# Minibinder variants against a CopY family transcriptional regulator

The target was a CopY family transcriptional regulator.

Target sequence: MRRLGELEAEIMDRLWAWRRPTTVREIVDDINEHRPVAYTTVMTVASILYNKGWLLRAKEGRAWVYSPVRSREEYTAALMEDALGTSEDRSAALTHFVEQMGPEEVSALRKALRTAGRRTKA

Starting binder sequence: SEQERAQRDFLRDARRAERRFGGLRGDPEGRREAYILFEELLDILLAEGDAEAFRALDREYARLTANPDVSLREVYRGLLRIFRAFRRRHQ

The two are predicted to dock like this:
Amino acid sequence: MRRLGELEAEIMDRLWAWRRPTTVREIVDDINEHRPVAYTTVMTVASILYNKGWLLRAKEGRAWVYSPVRSREEYTAALMEDALGTSEDRSAALTHFVEQMGPEEVSALRKALRTAGRRTKA
Amino acid sequence: SEQERAQRDFLRDARRAERRFGGLRGDPEGRREAYILFEELLDILLAEGDAEAFRALDREYARLTANPDVSLREVYRGLLRIFRAFRRRHQ
């Protein structure tokens, strides 16, 4: 399963929104403005994300700072791929998905398909 | 090894902090140093996954954040106590 757990999502959402290398303390302090969370719990989950390849880390002074390996859009695309993989009839699923799109989304999809067609030819 | 270096650096830094700030209460620089030491120790503990040490560290963190006039000597000594117990369990 590629879906993030609740705390994993809270960590990733902040890293994606802030778009800068960030300490665990900064993340903990921000979550605690909304609900209590233990420092070691957040650090443990961040370390798990790092070990799974979701985060990079580096030293700034004596403190570790974290940044995401993948963009929010790359994560979203991975979720879409997983969802599609559960369908018995992927072509039917895609047809329904496209039928719900507005004109601007259809235009963007056509552009993406042209780009993908060029990259997948080998 | 990276872990052995991290442990040596933590011990040196914690002892230095105790000498510099141990006699002070609520000193902003001493508190900042305590937070840095918490991060250093937590990184060491994560390499081994020691639940007892994690719980002890959480209690020390809560004590530091709850009381702006906390005894910094007791904070640094608490961190050193956690570290030494951790080392005994993993020797």

None of these binders was made or assayed, so every structure and outcome is a prediction.

## Step 1: p.Glu40Arg

The model suggested that p.Glu40Arg left affinity lower than before, so the starting design remained the current lead. The mutation reversed a charge on binder helix 2. Neither version could be placed reliably on the target, leaving no contacts to explain the drop.

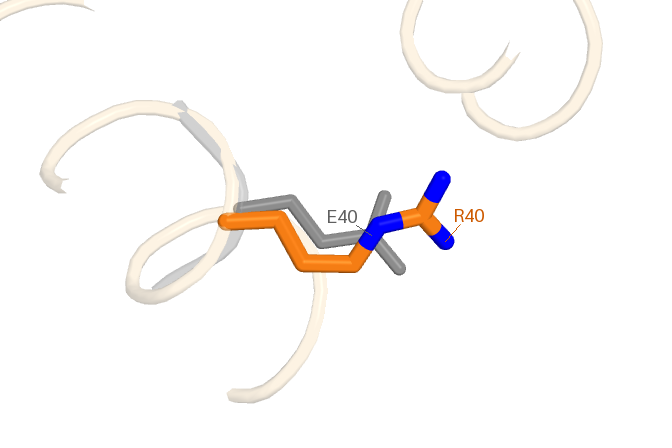
Close-up of p.Glu40Arg with the old binder laid onto the new pose, the old side chain gray and the new one orange; target residues, blue in other close-ups, are too distant to appear. Here and below, any dashes link polar atoms that lie close in one sampled model; the description keeps to bonds found in a majority of the models.

## Step 2: p.Glu33Leu

We flagged p.Glu33Leu as probably looser in the model than the current lead, and it was dropped. A hydrophobic side chain replaced an acid on helix 2, but the binding mode stayed uncertain.

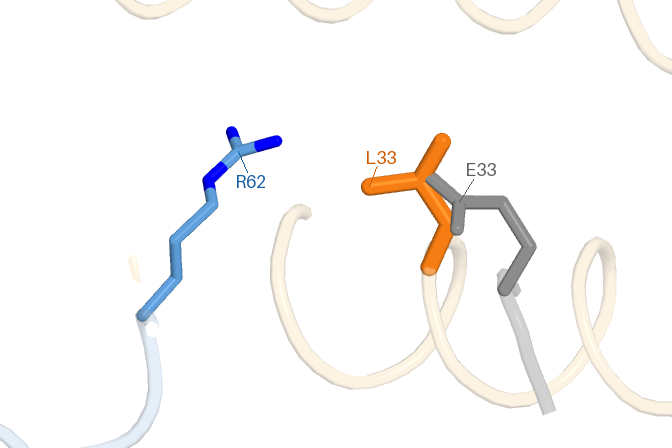
Close-up of p.Glu33Leu with target Arg62.

## Step 3: p.Glu39Ile

For the p.Glu39Ile variant, we expected weaker binding than the current lead's, and it was not kept. Isoleucine removed another helix 2 carboxylate, and with it any side-chain hydrogen bonding. Again, neither complex was dependable enough to interpret.

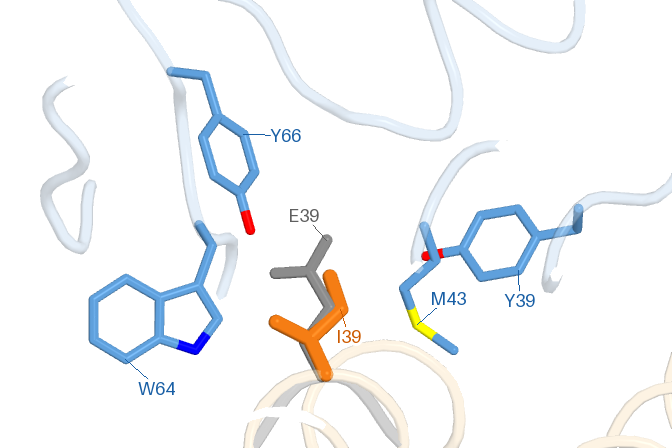
Close-up of p.Glu39Ile, the old binder overlaid on the new pose, with target Tyr39, Met43, Trp64 and Tyr66.

## Step 4: p.Glu33Met and p.Leu37Val

If p.Glu33Met and p.Leu37Val went ahead, the current lead was predicted to remain the better binder, so both were set aside. The pair removed a charge and shortened a hydrophobic side chain on helix 2 without settling how the binder sat.

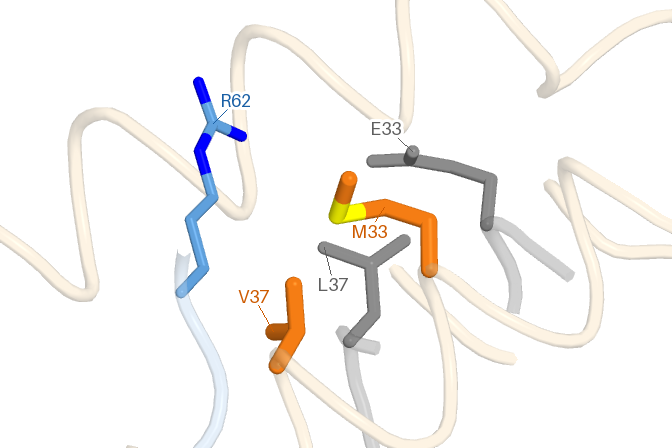
Close-up of p.Glu33Met and p.Leu37Val with target Arg62.

## Step 5: p.Asp43Phe

We evaluated p.Asp43Phe, and this binder was predicted to bind far more strongly than the current lead, which it replaced. The complex now had a well-defined arrangement, with Phe43 on binder helix 2 resting against target Met43, Arg57 and Trp64. Methionine, tryptophan and the arginine stem offer nonpolar surface, which probably suited a phenyl ring much better than a short, charged aspartate.

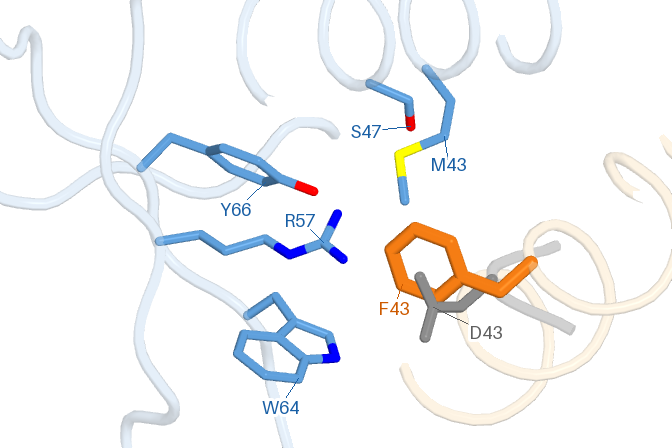
Close-up of p.Asp43Phe with target Met43, Ser47, Arg57, Trp64 and Tyr66.

## Step 6: p.Tyr35Gln

The model suggested that p.Tyr35Gln left affinity far lower, and tyrosine was retained. On helix 2, binder Tyr35 had lain against target Arg25, which glutamine only grazed. Binder Glu39 also lost its hydrogen bond to the target Trp64 backbone, and binder Leu42 came away from target Tyr39 and Thr40. A new salt bridge from binder Glu40 to target Lys59 did not compensate. The ring may have helped seat the whole helix.

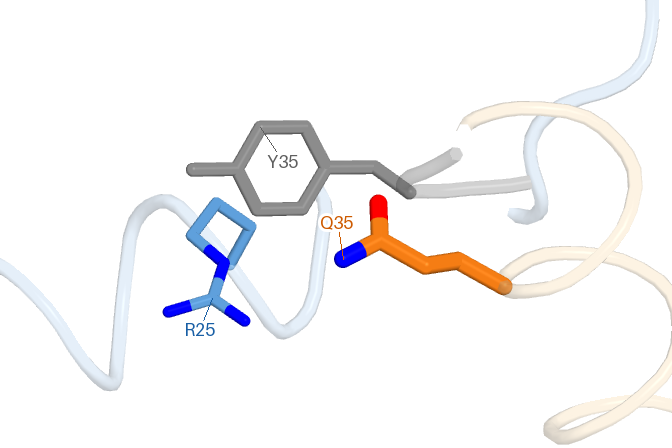
Close-up of p.Tyr35Gln with target Arg25.

## Step 7: p.Phe38Val and p.Tyr61Gln

We flagged p.Phe38Val with p.Tyr61Gln as probably far looser in the model, and the current lead stood. Binder Phe38 had leaned on target Tyr39, whereas valine met target Met43. On helix 3, binder Tyr61 had contacted target Val28 and Tyr39 and hydrogen-bonded to Asp29; glutamine instead sat against target Tyr39 and Thr40.

The binder shifted, bringing its Tyr35 onto target Tyr39 but losing the same Glu39 and Leu42 contacts as in step 6. Removing two rings plausibly undermined the fit, though their separate effects were unresolved.

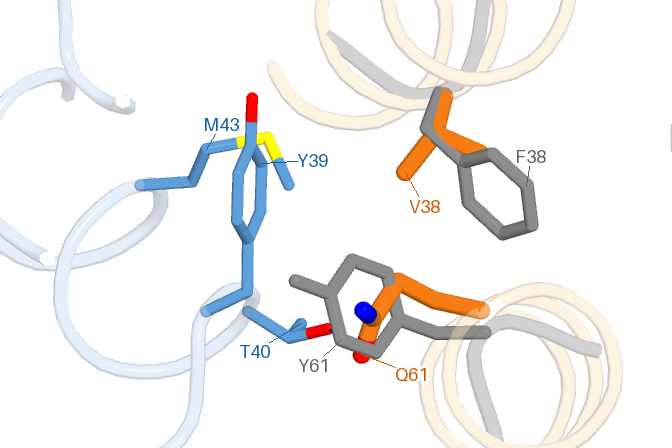
Close-up of p.Phe38Val and p.Tyr61Gln, the old binder overlaid on the new pose, with target Tyr39, Thr40 and Met43.

## Step 8: p.Phe43Tyr

For the p.Phe43Tyr variant, we expected much weaker binding than the current lead's, so phenylalanine stayed. Where binder Phe43 had engaged target Met43, Arg57 and Trp64, tyrosine merely brushed Arg57, although binder Asp13 gained contact with target Arg62. The patch seemed unable to accommodate the hydroxyl's polarity or extra length.

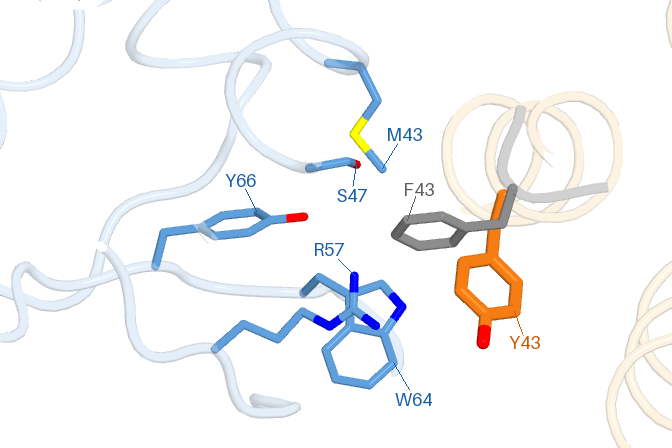
Close-up of p.Phe43Tyr with target Met43, Ser47, Arg57, Trp64 and Tyr66.

## Step 9: p.Glu40Gln

If p.Glu40Gln went ahead, the current lead would be roughly matched in predicted binding, and the mutation was not adopted. Binder Glu40 had formed a salt bridge with target Arg62, which the neutral amide hardly reached. That bridge apparently added little, as is common when water competes for charged groups.

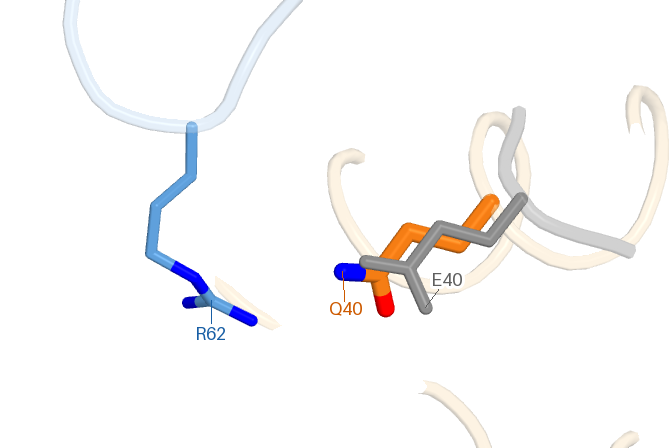
Close-up of p.Glu40Gln with target Arg62.

## Step 10: p.Phe38Met

We evaluated p.Phe38Met, which was computed to bind more strongly and became the current lead. Methionine on helix 2 touched target Tyr39 more lightly than phenylalanine had. Binder Asp58 gained contact with target Ala38, while binder Phe43 lost contact with target Met43. A flexible side chain may have eased the fit, but the contacts did not clearly explain the gain.

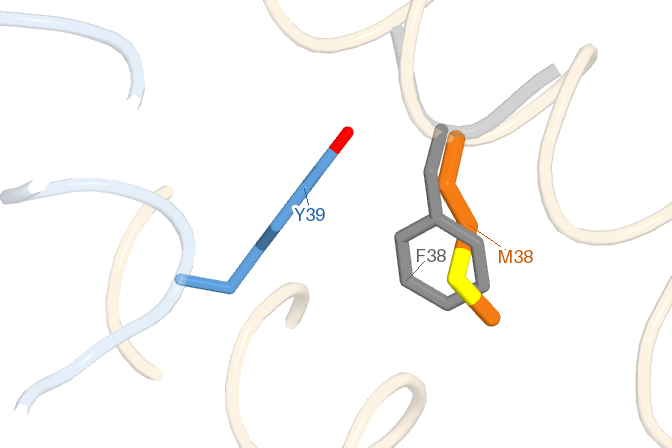
Close-up of p.Phe38Met with target Tyr39.

## Step 11: p.Ile36Ala and p.Leu42Phe

The model suggested that p.Ile36Ala with p.Leu42Phe left affinity higher, and both helix 2 mutations entered the current lead. Binder Ala36 kept isoleucine's contact with target Arg62. Binder Leu42 had covered target Tyr39, Thr40 and Met43, whereas phenylalanine covered Thr40, Met43 and Thr44, farther along that helix. Binder Phe43 regained target Met43 but gave up Trp64. The broader ring may have fitted the target helix better, but neither mutation was assessed alone.

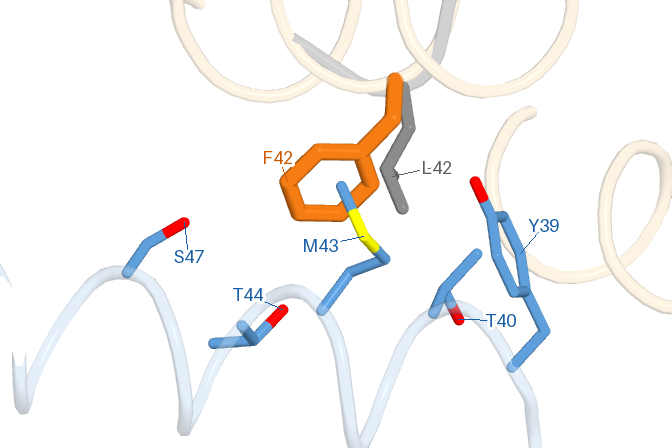
Close-up of p.Leu42Phe with target Tyr39, Thr40, Met43, Thr44 and Ser47.

## Step 12: p.Tyr35Gln and p.Glu40Tyr

We flagged p.Tyr35Gln with p.Glu40Tyr as probably looser in the model than the current lead, and neither was kept. This time binder Gln35 preserved the contact with target Arg25, but binder Tyr40 found no lasting partner in place of the salt bridge to target Arg62. Binder Glu33 gained contact with that arginine, and binder Phe43 left target Arg57. Step 6 made the loss of Tyr35 a plausible contributor.

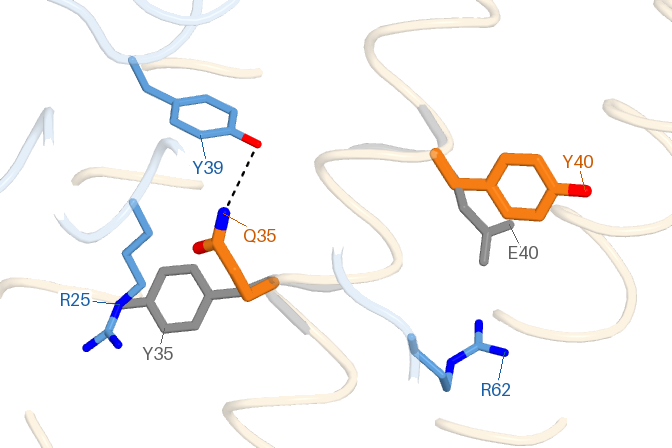
Close-up of p.Tyr35Gln and p.Glu40Tyr with target Arg25, Tyr39 and Arg62.

## Step 13: p.Leu37Tyr

For the p.Leu37Tyr variant, we expected far weaker binding than the current lead's, and it was discarded. Binder Leu37 had only skimmed Arg62 in a target loop, while tyrosine pressed against it and formed a hydrogen bond. Binder Glu40 also gained a salt bridge to target Lys59.

However, binder Glu39 exchanged its hold on target Trp64 for a salt bridge to target Arg25 and contact with target Tyr39, and binder Phe42 lost target Thr44. The local gains probably came at the expense of more valuable contacts.

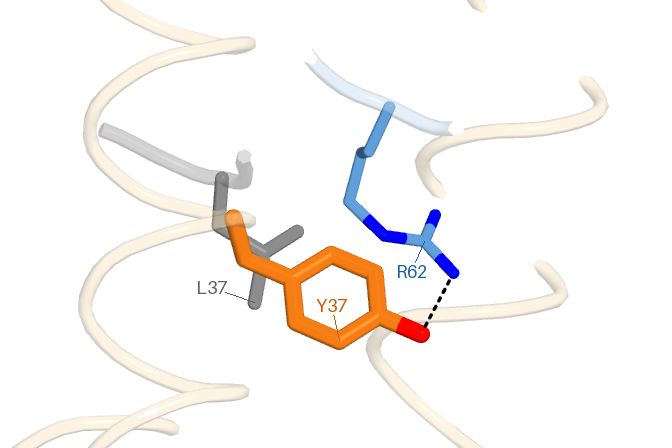
Close-up of p.Leu37Tyr with target Arg62.

## Step 14: p.Leu37Phe and p.Glu39Asp

If p.Leu37Phe and p.Glu39Asp went ahead, predicted binding would about equal that of the current lead, which was retained. Binder Phe37 lay more fully against target Arg62 than leucine had. The shorter binder Asp39 gave up target Trp64, instead hydrogen-bonding to target Tyr39 and touching Met43. Binder Ala36 reached target Ala63, the binder Met38 backbone hydrogen-bonded to target Tyr39, and binder Phe43 recovered target Trp64. The exchanges appeared to balance.

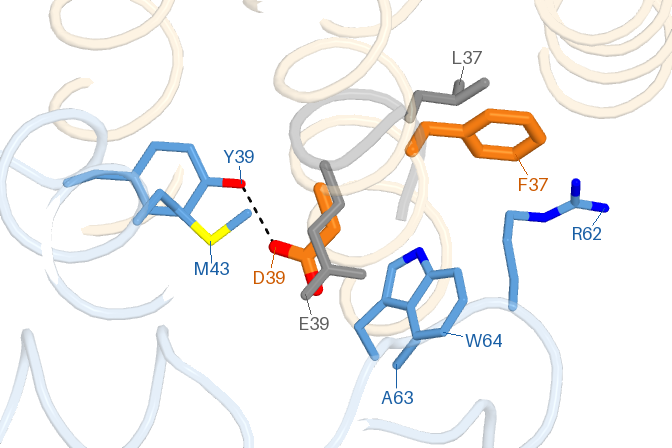
Close-up of p.Leu37Phe and p.Glu39Asp with target Tyr39, Met43, Arg62, Ala63 and Trp64.

## Step 15: p.Phe42Thr and p.Leu46Gln

We evaluated p.Phe42Thr with p.Leu46Gln; this binder was predicted to bind about as strongly as the current lead and was not carried forward. Of phenylalanine's partners, binder Thr42 kept only target Met43. Gln46, on the same binder helix, hydrogen-bonded to target Ser47, which leucine had scarcely met. Binder Phe43 regained target Trp64, and binder Leu57 lost target Tyr39. The new contacts may have offset the lost packing.

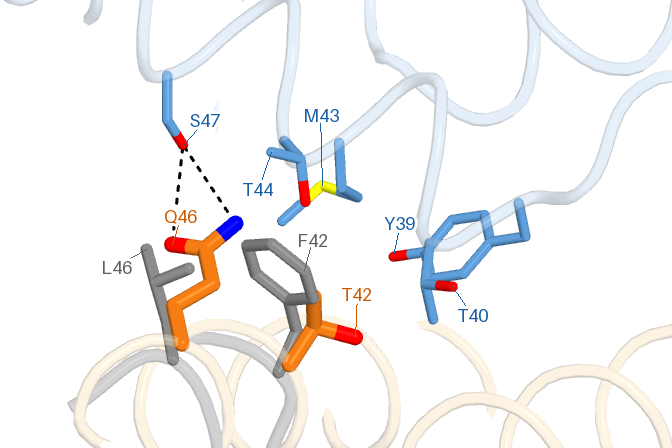
Close-up of p.Phe42Thr and p.Leu46Gln with target Tyr39, Thr40, Met43, Thr44 and Ser47.

## Step 16: p.Phe42Tyr

The model suggested that p.Phe42Tyr left affinity about where it was, so the current lead was unchanged. Binder Tyr42 still covered target Thr40 and Met43, and replaced packing against target Thr44 with hydrogen bonds to its backbone and side chain. Unlike at binder position 43, the hydroxyl found partners, perhaps just repaying the cost of leaving water.

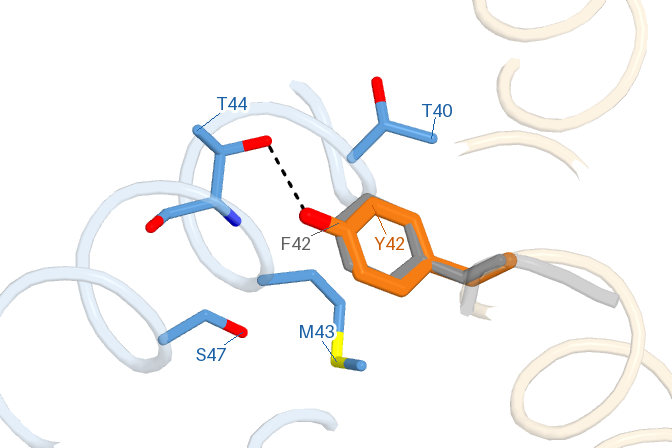
Close-up of p.Phe42Tyr with target Thr40, Met43, Thr44 and Ser47.

## Final design: p.Ile36Ala, p.Phe38Met, p.Leu42Phe and p.Asp43Phe

The step 11 design ranked best overall, with a confidently modelled interface and far stronger predicted binding than the start.

Final binder sequence: SEQERAQRDFLRDARRAERRFGGLRGDPEGRREAYALMEELFFILLAEGDAEAFRALDREYARLTANPDVSLREVYRGLLRIFRAFRRRHQ

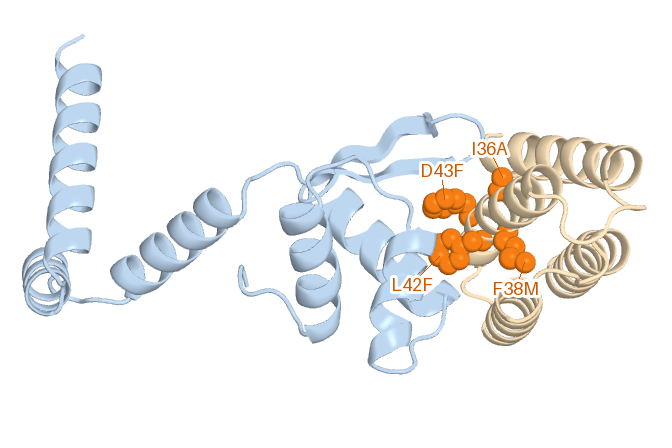
The whole final complex, with the target pale blue, the binder pale orange and side chains that differ from the start as orange spheres.

Binder helices 2 and 3 carried most of the interface. The predictions most clearly favored phenylalanine at binder position 43, against target Met43 and Arg57; aspartate and tyrosine both fared far worse. They also favored binder Tyr35 against target Arg25, flexible Met38 beside target Tyr39, and small Ala36 combined with aromatic Phe42. Position 42 tolerated tyrosine, or threonine alongside Gln46.

An acid seemed to suit binder position 39: glutamate reached the target Trp64 backbone, and aspartate was tolerated alongside Phe37. On helix 3, binder Phe54, Leu57 and Asp58 gathered around target Thr40, while binder Tyr61 combined ring packing with a hydrogen bond to target Asp29, though none was varied alone. Binder Asp13, Glu33 and Glu40 formed salt bridges with target Arg62, of which the last appeared dispensable.

The predictions disfavored tyrosine at binder positions 37 and 43, glutamine at 35, and Val38 paired with Gln61. More broadly, they favored keeping helix 2 seated over adding polar contacts that disturbed its packing.